# Mutating a nanobody against an Fe/B12 periplasmic-binding domain protein

The target is an Fe/B12 periplasmic-binding domain-containing protein from Alphaproteobacteria, possibly just one domain of it. The binder is a nanobody. All structures and binding outcomes here are computed predictions, and none is measured experimentally.

Target sequence: MPDATYVAFVPNGMSAKLRNVLQQEDTGAITWRERKVMFGSEFYFSGPPKLARATHAYVSQWVVGH

Starting nanobody: QVQLVESGGGLVRTGGSLRLSCAASGSISIANIMKWYRQAPGLQREWIATIYSPDRIEYASSVEGRFTGSRENEETVYLYLNNLEPEDTAVYYCEVWTLRGSRSYWGQGTQVTVSS

The two are predicted to dock like this:
């Protein structure tokens, strides 16, 4: 299966915490990048489709729960 | 590498109570979503509770009102088992999804046995 990419919007404040975590963690088969936008950042998660979707779901739940 | 260790299981009478603990070690850098499951002999693993944050916990209908989850910190959660019945006999497992490796991790389980 080719890689898939999922995008999560993370508001300011939360984006800095997520960036710090992602810079320090080995995310395995998932790669990531950030694009700063107004009022937050878009975080792109790429890799095997099921893993990329799961990573996006995790980050999205974290954002909603905070 | 994340390791999860469940503890607190044991033998109790019907109507008794136990507190289970799940402790994660390794790099857990943001609030993690931690889940409790159980598996009785010969049955499929059953979801019990999901602990999203200190004040957002979801329960399976089979245990709601009797079991209470809580989060001590980003690495440790509890499951309070009250009014236990023989049907609650199972191995109880903890699962965490984490950005470390972008995967879930499971503990080895803790046995809960409820006698008549």
């Amino acid at each position: 299966m080719p890689d898939a990419t999922y995008v999560a919007f993370v508001p300011n404040g939360m984006s800095a915490k997520l960036r710090n975590v992602l810079q320090q963690e080995d995310t395995g088969a998932i790669t990531w990048r950030e694009r700063k936008v107004m009022f937050g950042s878009e975080f792109y998660f790429s890799g095997p489709p099921k893993l990329a979707r799961a990573t996006h779901a995790y980050v999205s739940q974290w954002v909603v729960g905070h | 590498q994340v390791q999860l260790v469940e503890s607190g299981g044991g033998l109790v009478r019907t109507g008794g109570s136990l507190r289970l603990s799940c402790a994660a070690s390794g790099s857990i850098s943001i609030a993690n979503i931690m889940k409790w499951y159980r598996q009785a002999p010969g049955l499929q693993r059953e979801w019990i509770a999901t602990i999203y944050s200190p004040d957002r916990i979801e329960y399976a209908s089979s245990v709601e009102g009797r079991f209470t989850g809580s989060r001590e910190n980003e690495e440790t959660v509890y499951l309070y088992l009250n009014n236990l019945e023989p049907e609650d006999t199972a191995v109880y497992y903890c699962e965490v999804w984490t950005l470390r490796g972008s995967r879930s991790y499971w503990g080895q389980g803790t046995q809960v046995t409820v006698s008549s």

The site on the target comprises two helical stretches, around A16 to Q24 and L51 to W62, plus loop residues including E25 to G28. Numbering is sequential along each chain and follows no antibody scheme. Each design mutates the baseline, meaning the best nanobody so far, and is compared with it.

## G101->A

Q: The backbone of G101, in the binder's CDR3, hydrogen-bonds to that of target D26. Would the G101->A variant be a stronger or a weaker candidate?

A: Weaker, the prediction suggests, and no reliable binding pose emerges. Glycine allows backbone angles that alanine resists, which may matter beside this target loop. The baseline stays.

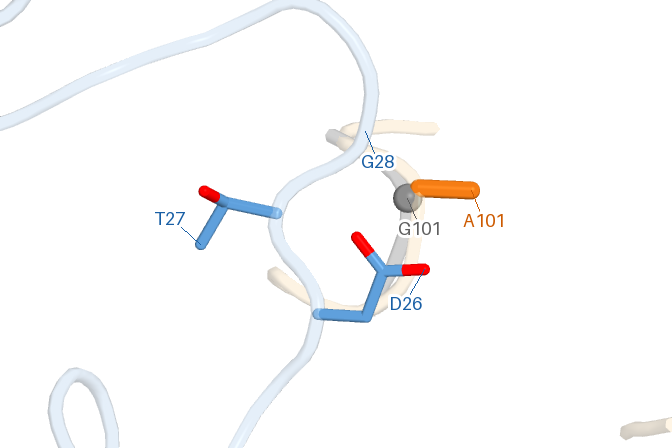
G101->A near target D26, T27 and G28, with the old side chain gray, the new one orange and target residues blue. Here and below, any dashes link polar atoms that lie close in one sampled model; the description keeps to bonds found in a majority of the models.

## W97->V

Q: W97 in CDR3 rests against target A54, T55 and Y58. Does W97->V strengthen or weaken the complex?

A: It is predicted to weaken it, leaving the pose uncertain. Valine is probably too small to cover the helix surface that the flat ring reaches. Tryptophan stays.

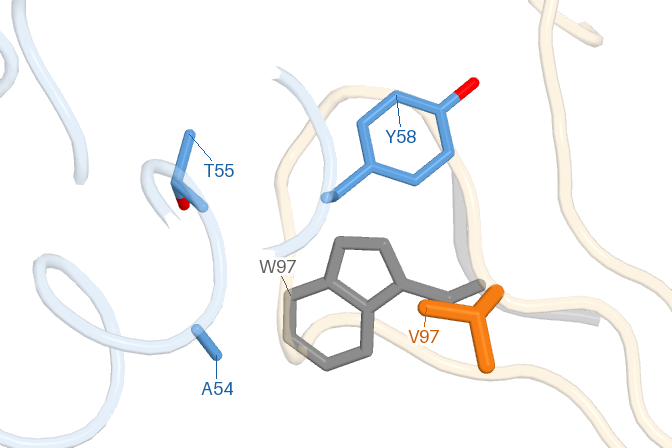
W97->V, overlaid on the baseline pose, with target A54, T55 and Y58.

## S29->T/L99->H

Q: S29 in CDR1 grazes target K17, V21 and E25, while L99 in CDR3 packs against target L22 and Y58. Does S29->T/L99->H impair binding?

A: Yes, predicted binding is impaired, with no dependable pose. Polar histidine may suit these hydrophobic neighbours poorly, though threonine could also be responsible. Neither is kept.

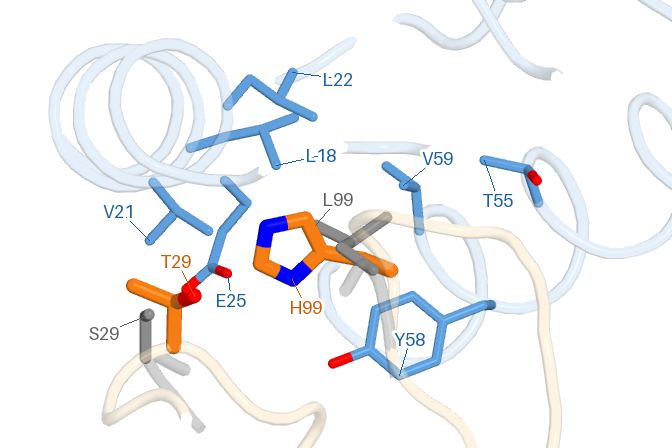
S29->T/L99->H, overlaid on the baseline pose, with target residues including V21, L22, E25 and Y58.

## S27->G/L99->T/R100->S

Q: Binder S27 brushes target E25, R100 leans on that same glutamate, and L99 meets target L22 and Y58. Is S27->G/L99->T/R100->S a stronger or a weaker candidate?

A: Weaker, as modelled, and the nanobody cannot be placed with confidence. Losing hydrophobic bulk at 99 or positive charge beside the acidic loop could each explain it. The baseline is unchanged.

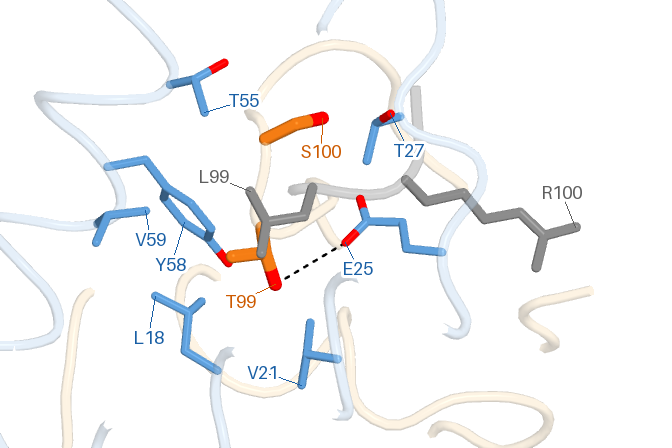
L99->T/R100->S with target residues including L18, V21, E25 and Y58.

## S29->N/R56->K/L99->F

Q: Binder S29 lightly touches target K17, V21 and E25, and R56 in CDR2 skims target Q61 and V64. L99 lies against target L22 and Y58. Does S29->N/R56->K/L99->F strengthen or weaken the complex?

A: It strengthens the modelled complex and becomes the baseline. F99 nestles among target L18, V21, L22, E25, T55, Y58 and V59, although binder W97 loses target A54. N29 and K56 make only glancing contact. The larger ring plausibly fills a hydrophobic pocket between the helices, but its effect is not isolated.

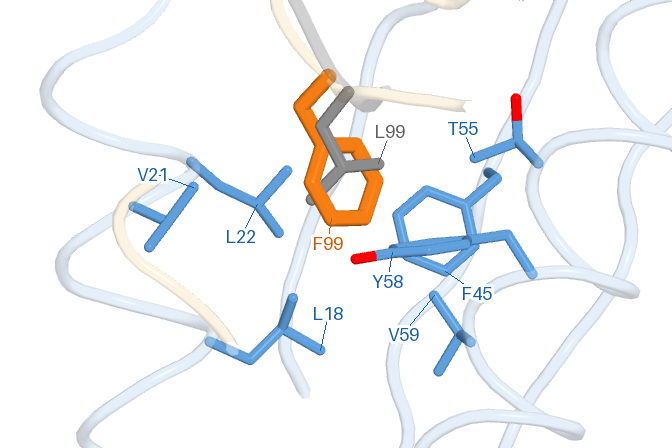
L99->F with target residues including L18, V21, L22, T55, Y58 and V59.

## G101->A with F99 present

Q: In this baseline, binder G101 still forms its backbone hydrogen bond with target D26. Does G101->A impair binding here?

A: Yes, predicted binding is severely impaired, although the hydrogen bond survives. Binder Y52 and K56 gain contact with target G65, and W97 gains a backbone hydrogen bond to target Y58, while binder I30 loses target W62. These changes do not explain so large a drop; loop strain is one possibility. Glycine stays.

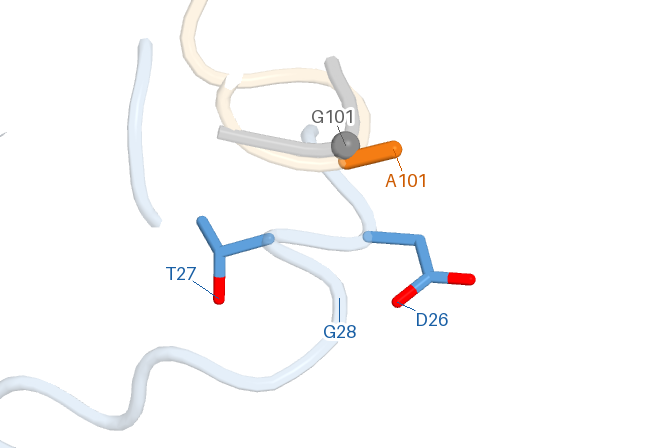
G101->A with target D26, T27 and G28.

## G101->P

Q: Binder G101 pairs with the backbone of target D26. Would G101->P make a stronger or a weaker candidate?

A: Much weaker, by prediction, with no trustworthy pose. Proline lacks an amide hydrogen and restricts the backbone, so like alanine it may resist the shape this loop needs. It is not carried forward.

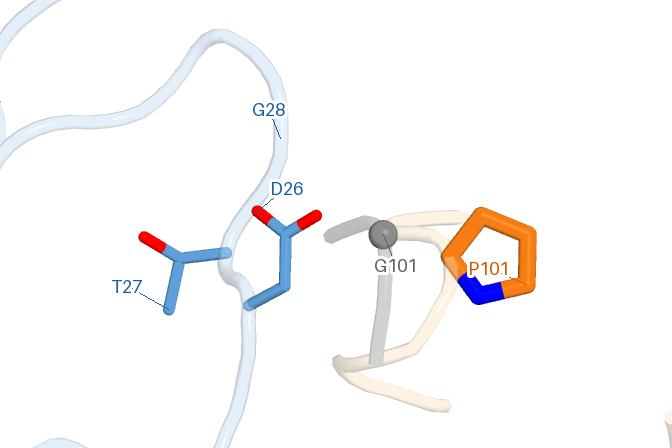
G101->P with target D26, T27 and G28.

## Y52->R/R100->N

Q: Y52 in CDR2 packs against target Q61, and binder R100 forms a salt bridge with target E25. Does Y52->R/R100->N strengthen or weaken the complex?

A: It greatly weakens the computed complex, and the pose is unresolved. Asparagine cannot form the salt bridge, and arginine replaces a rigid ring with a flexible, charged chain. Either may be costly, and both are dropped.

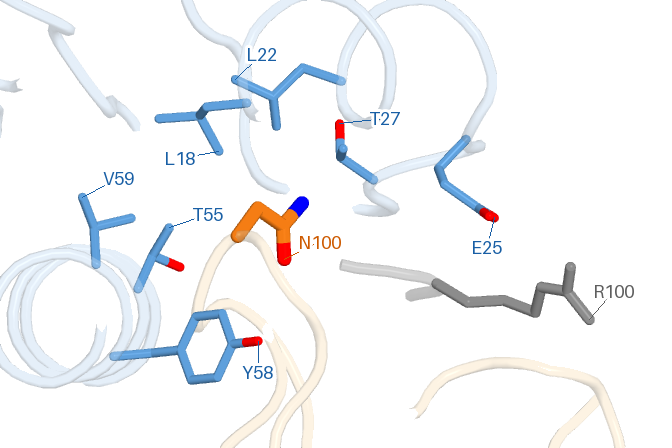
R100->N, overlaid on the baseline pose, with target residues including L22, E25 and T27.

## K56->P/W97->Y

Q: Binder K56 just reaches target V64 and G65, while W97 sits against target T55 and Y58. Does K56->P/W97->Y impair binding?

A: No, predicted binding improves, making this the baseline. The pose shifts: Y97 keeps target Y58, and P56 has no lasting target contact. Binder I33 gains target V21, and Y52 now packs against target K17 and hydrogen-bonds to target W62. Binder I30 gives up target K17, V21 and W62. A smaller aromatic at 97, a stiffer CDR2, or both may favor this seating.

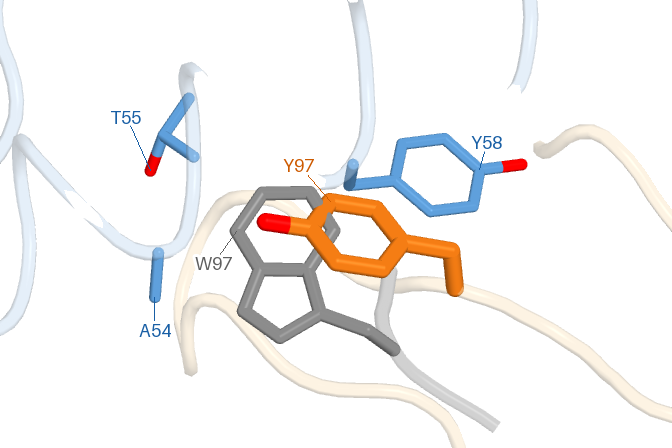
W97->Y with target A54, T55 and Y58.

## A31->T/Y52->V/R100->L

Q: Binder A31 now contacts target Q24, and Y52 engages target K17 and W62. R100 has a backbone hydrogen bond to target E25, lies along target D26 and G28, and forms a salt bridge with D26. Is A31->T/Y52->V/R100->L a stronger or a weaker candidate?

A: Far weaker, the prediction indicates, without a credible pose. The tyrosine's hydrogen bond and the salt bridge both become impossible, and threonine may crowd position 31. Their shares cannot be separated, and none is kept.

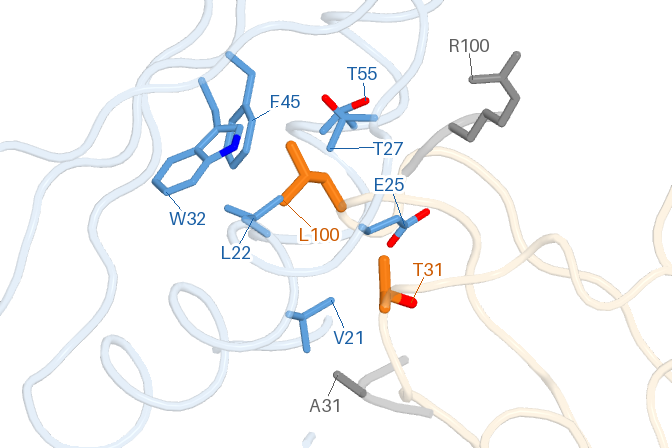
A31->T/R100->L, overlaid on the baseline pose, with target residues including V21, L22, E25 and T27.

## I33->L/Y97->I/T98->H

Q: Binder I33 packs against target V21 and W62, Y97 against target Y58, and T98 only grazes target E25. Does I33->L/Y97->I/T98->H strengthen or weaken the complex?

A: It is predicted to weaken it sharply, and no clear pose appears. As with valine earlier, losing the ring at 97 is a plausible cause, though the other mutations may contribute. The baseline holds.

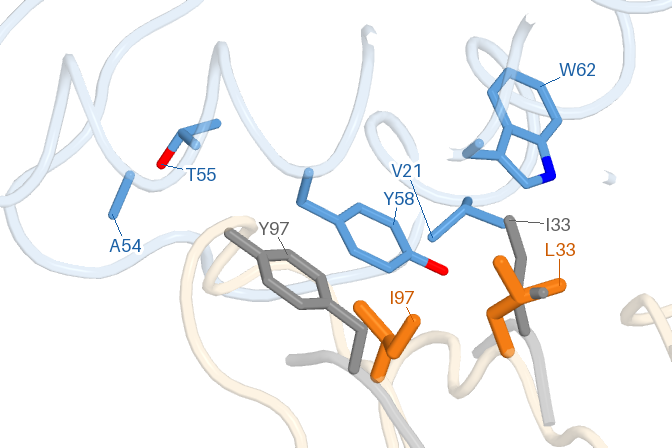
I33->L/Y97->I, overlaid on the baseline pose, with target residues including V21, Y58 and W62.

## N29->L

Q: Binder N29 now hydrogen-bonds to the backbone of target Q24. Does N29->L impair binding?

A: Yes, modelled binding suffers badly and the pose becomes unreliable. Leucine is similar in size but its side chain cannot hydrogen-bond, suggesting that asparagine's amide matters in this pose. N29 stays.

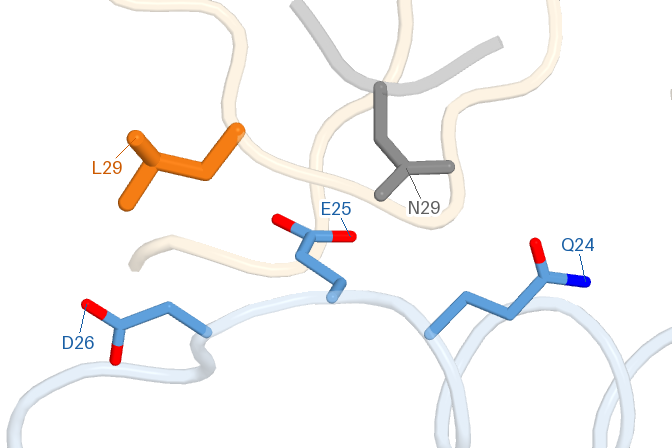
N29->L, overlaid on the baseline pose, with target Q24, E25 and D26.

## F99->Y/S102->N

Q: Binder F99 sits among target L18, V21, L22, E25, T27, T55 and V59, with a backbone hydrogen bond to E25. Binder S102 touches target L51 and hydrogen-bonds to its backbone and to target T55. Is F99->Y/S102->N a stronger or a weaker candidate?

A: A much weaker one is predicted, with no settled pose. The pocket may not accept a buried hydroxyl, or asparagine may be too long to reproduce serine's bonds. Neither is adopted.

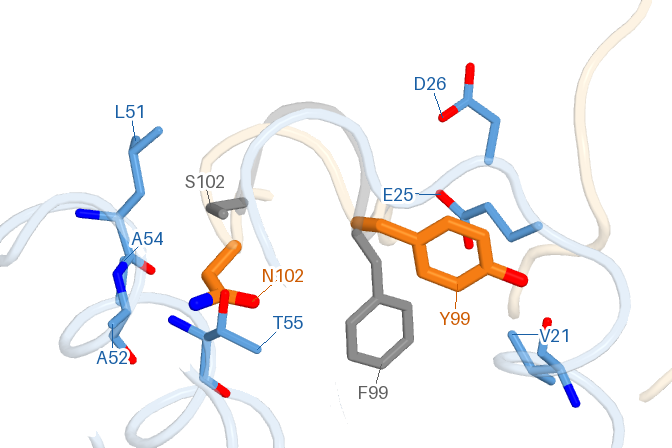
F99->Y/S102->N, overlaid on the baseline pose, with target residues including V21, E25, L51 and T55.

## T98->N/F99->R/S102->G

Q: Binder T98 brushes target E25, F99 occupies the pocket, and S102 bonds to target L51 and T55. Does T98->N/F99->R/S102->G strengthen or weaken the complex?

A: It weakens the predicted complex greatly, leaving its arrangement in doubt. Burying a charge among hydrophobic residues is probably unfavorable, and glycine removes serine's hydroxyl as well. All are discarded.

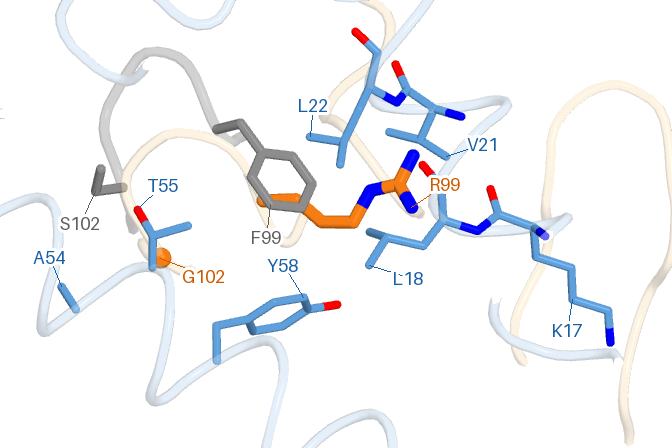
F99->R/S102->G, overlaid on the baseline pose, with target residues including L18, V21, L22 and T55.

## G101->N

Q: Since the pose shifted, binder G101 only skims target L51. Does G101->N impair binding?

A: No, it improves predicted binding and becomes the baseline. N101 also just skims L51. Binder P54 gains target Q24, while S53 loses a backbone hydrogen bond to target N20, so the contacts offer no clear explanation. Asparagine adopts glycine-like backbone angles more readily than alanine or proline, which may help, but those mutations were tried in the earlier pose.

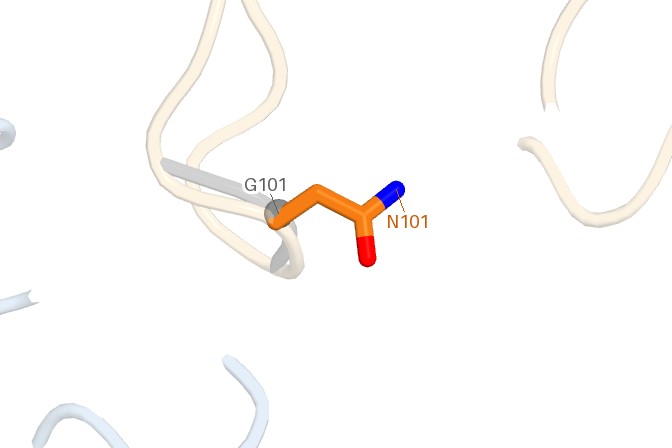
G101->N, with no target residue close enough to be drawn.

## D55->E/F99->I/S102->N

Q: Binder D55 hydrogen-bonds to target N20, F99 fills the pocket, and S102 touches target L51 and bonds to target T55. Would D55->E/F99->I/S102->N be a stronger or a weaker candidate?

A: Far weaker, as computed, with no convincing pose. Isoleucine may underfill the pocket, and the longer side chains at 55 and 102 may misplace their hydrogen bonds. None is retained.

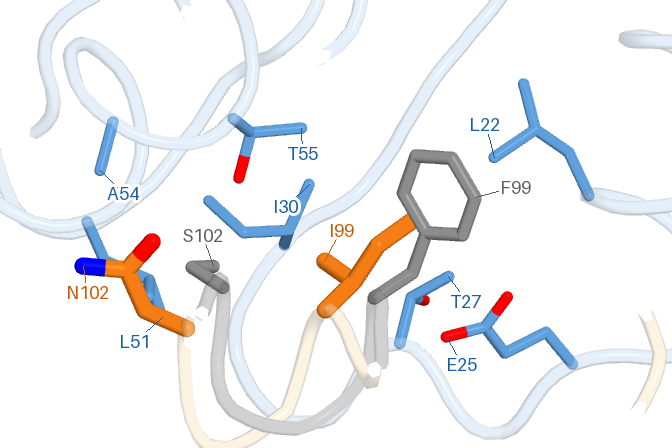
F99->I/S102->N with target residues including L22, T27, L51 and T55.

## The final design: S29->N/R56->P/W97->Y/L99->F/G101->N

The best design overall is the baseline set by G101->N. It is predicted to bind far better than the starting nanobody, and its interface is modelled with confidence.

Final sequence: QVQLVESGGGLVRTGGSLRLSCAASGSINIANIMKWYRQAPGLQREWIATIYSPDPIEYASSVEGRFTGSRENEETVYLYLNNLEPEDTAVYYCEVYTFRNSRSYWGQGTQVTVSS

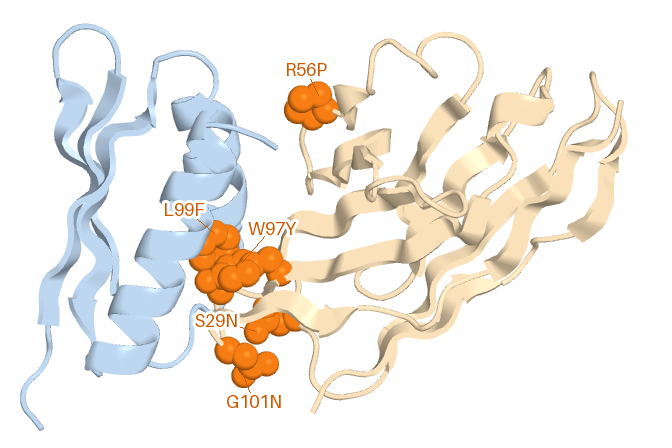
The whole final complex, with the target pale blue, the binder pale orange and side chains that differ from the start as orange spheres.

## What this target wants from a binder

The predictions favor phenylalanine at binder position 99, in the largely hydrophobic pocket formed by target L18, V21, L22, T27, T55 and V59. Designs with smaller, polar or charged residues there fare worse, though each carries other mutations too. Beside it, they favor an aromatic at 97 against target Y58, with binder I33 covering target V21 and Y58.

Around this core, the favored design uses matched polar partners. Binder R100 pairs with target D26, and binder E58 with target K17. Hydrogen bonds join binder Y52 to target W62, S102 to target T55, D55 to target N20, K35 to target Y58 and H66, and the A31 backbone to target E25. Most of these are not tested individually.

Single mutations support asparagine over leucine at 29 and over glycine at 101, although neither asparagine is a main contact in the final model. The predictions argue against alanine or proline at 101, at least in the earlier pose, and against aliphatic residues at 97. They also disfavor the combinations that remove R100's charge, Y52's ring or S102's small hydroxyl side chain.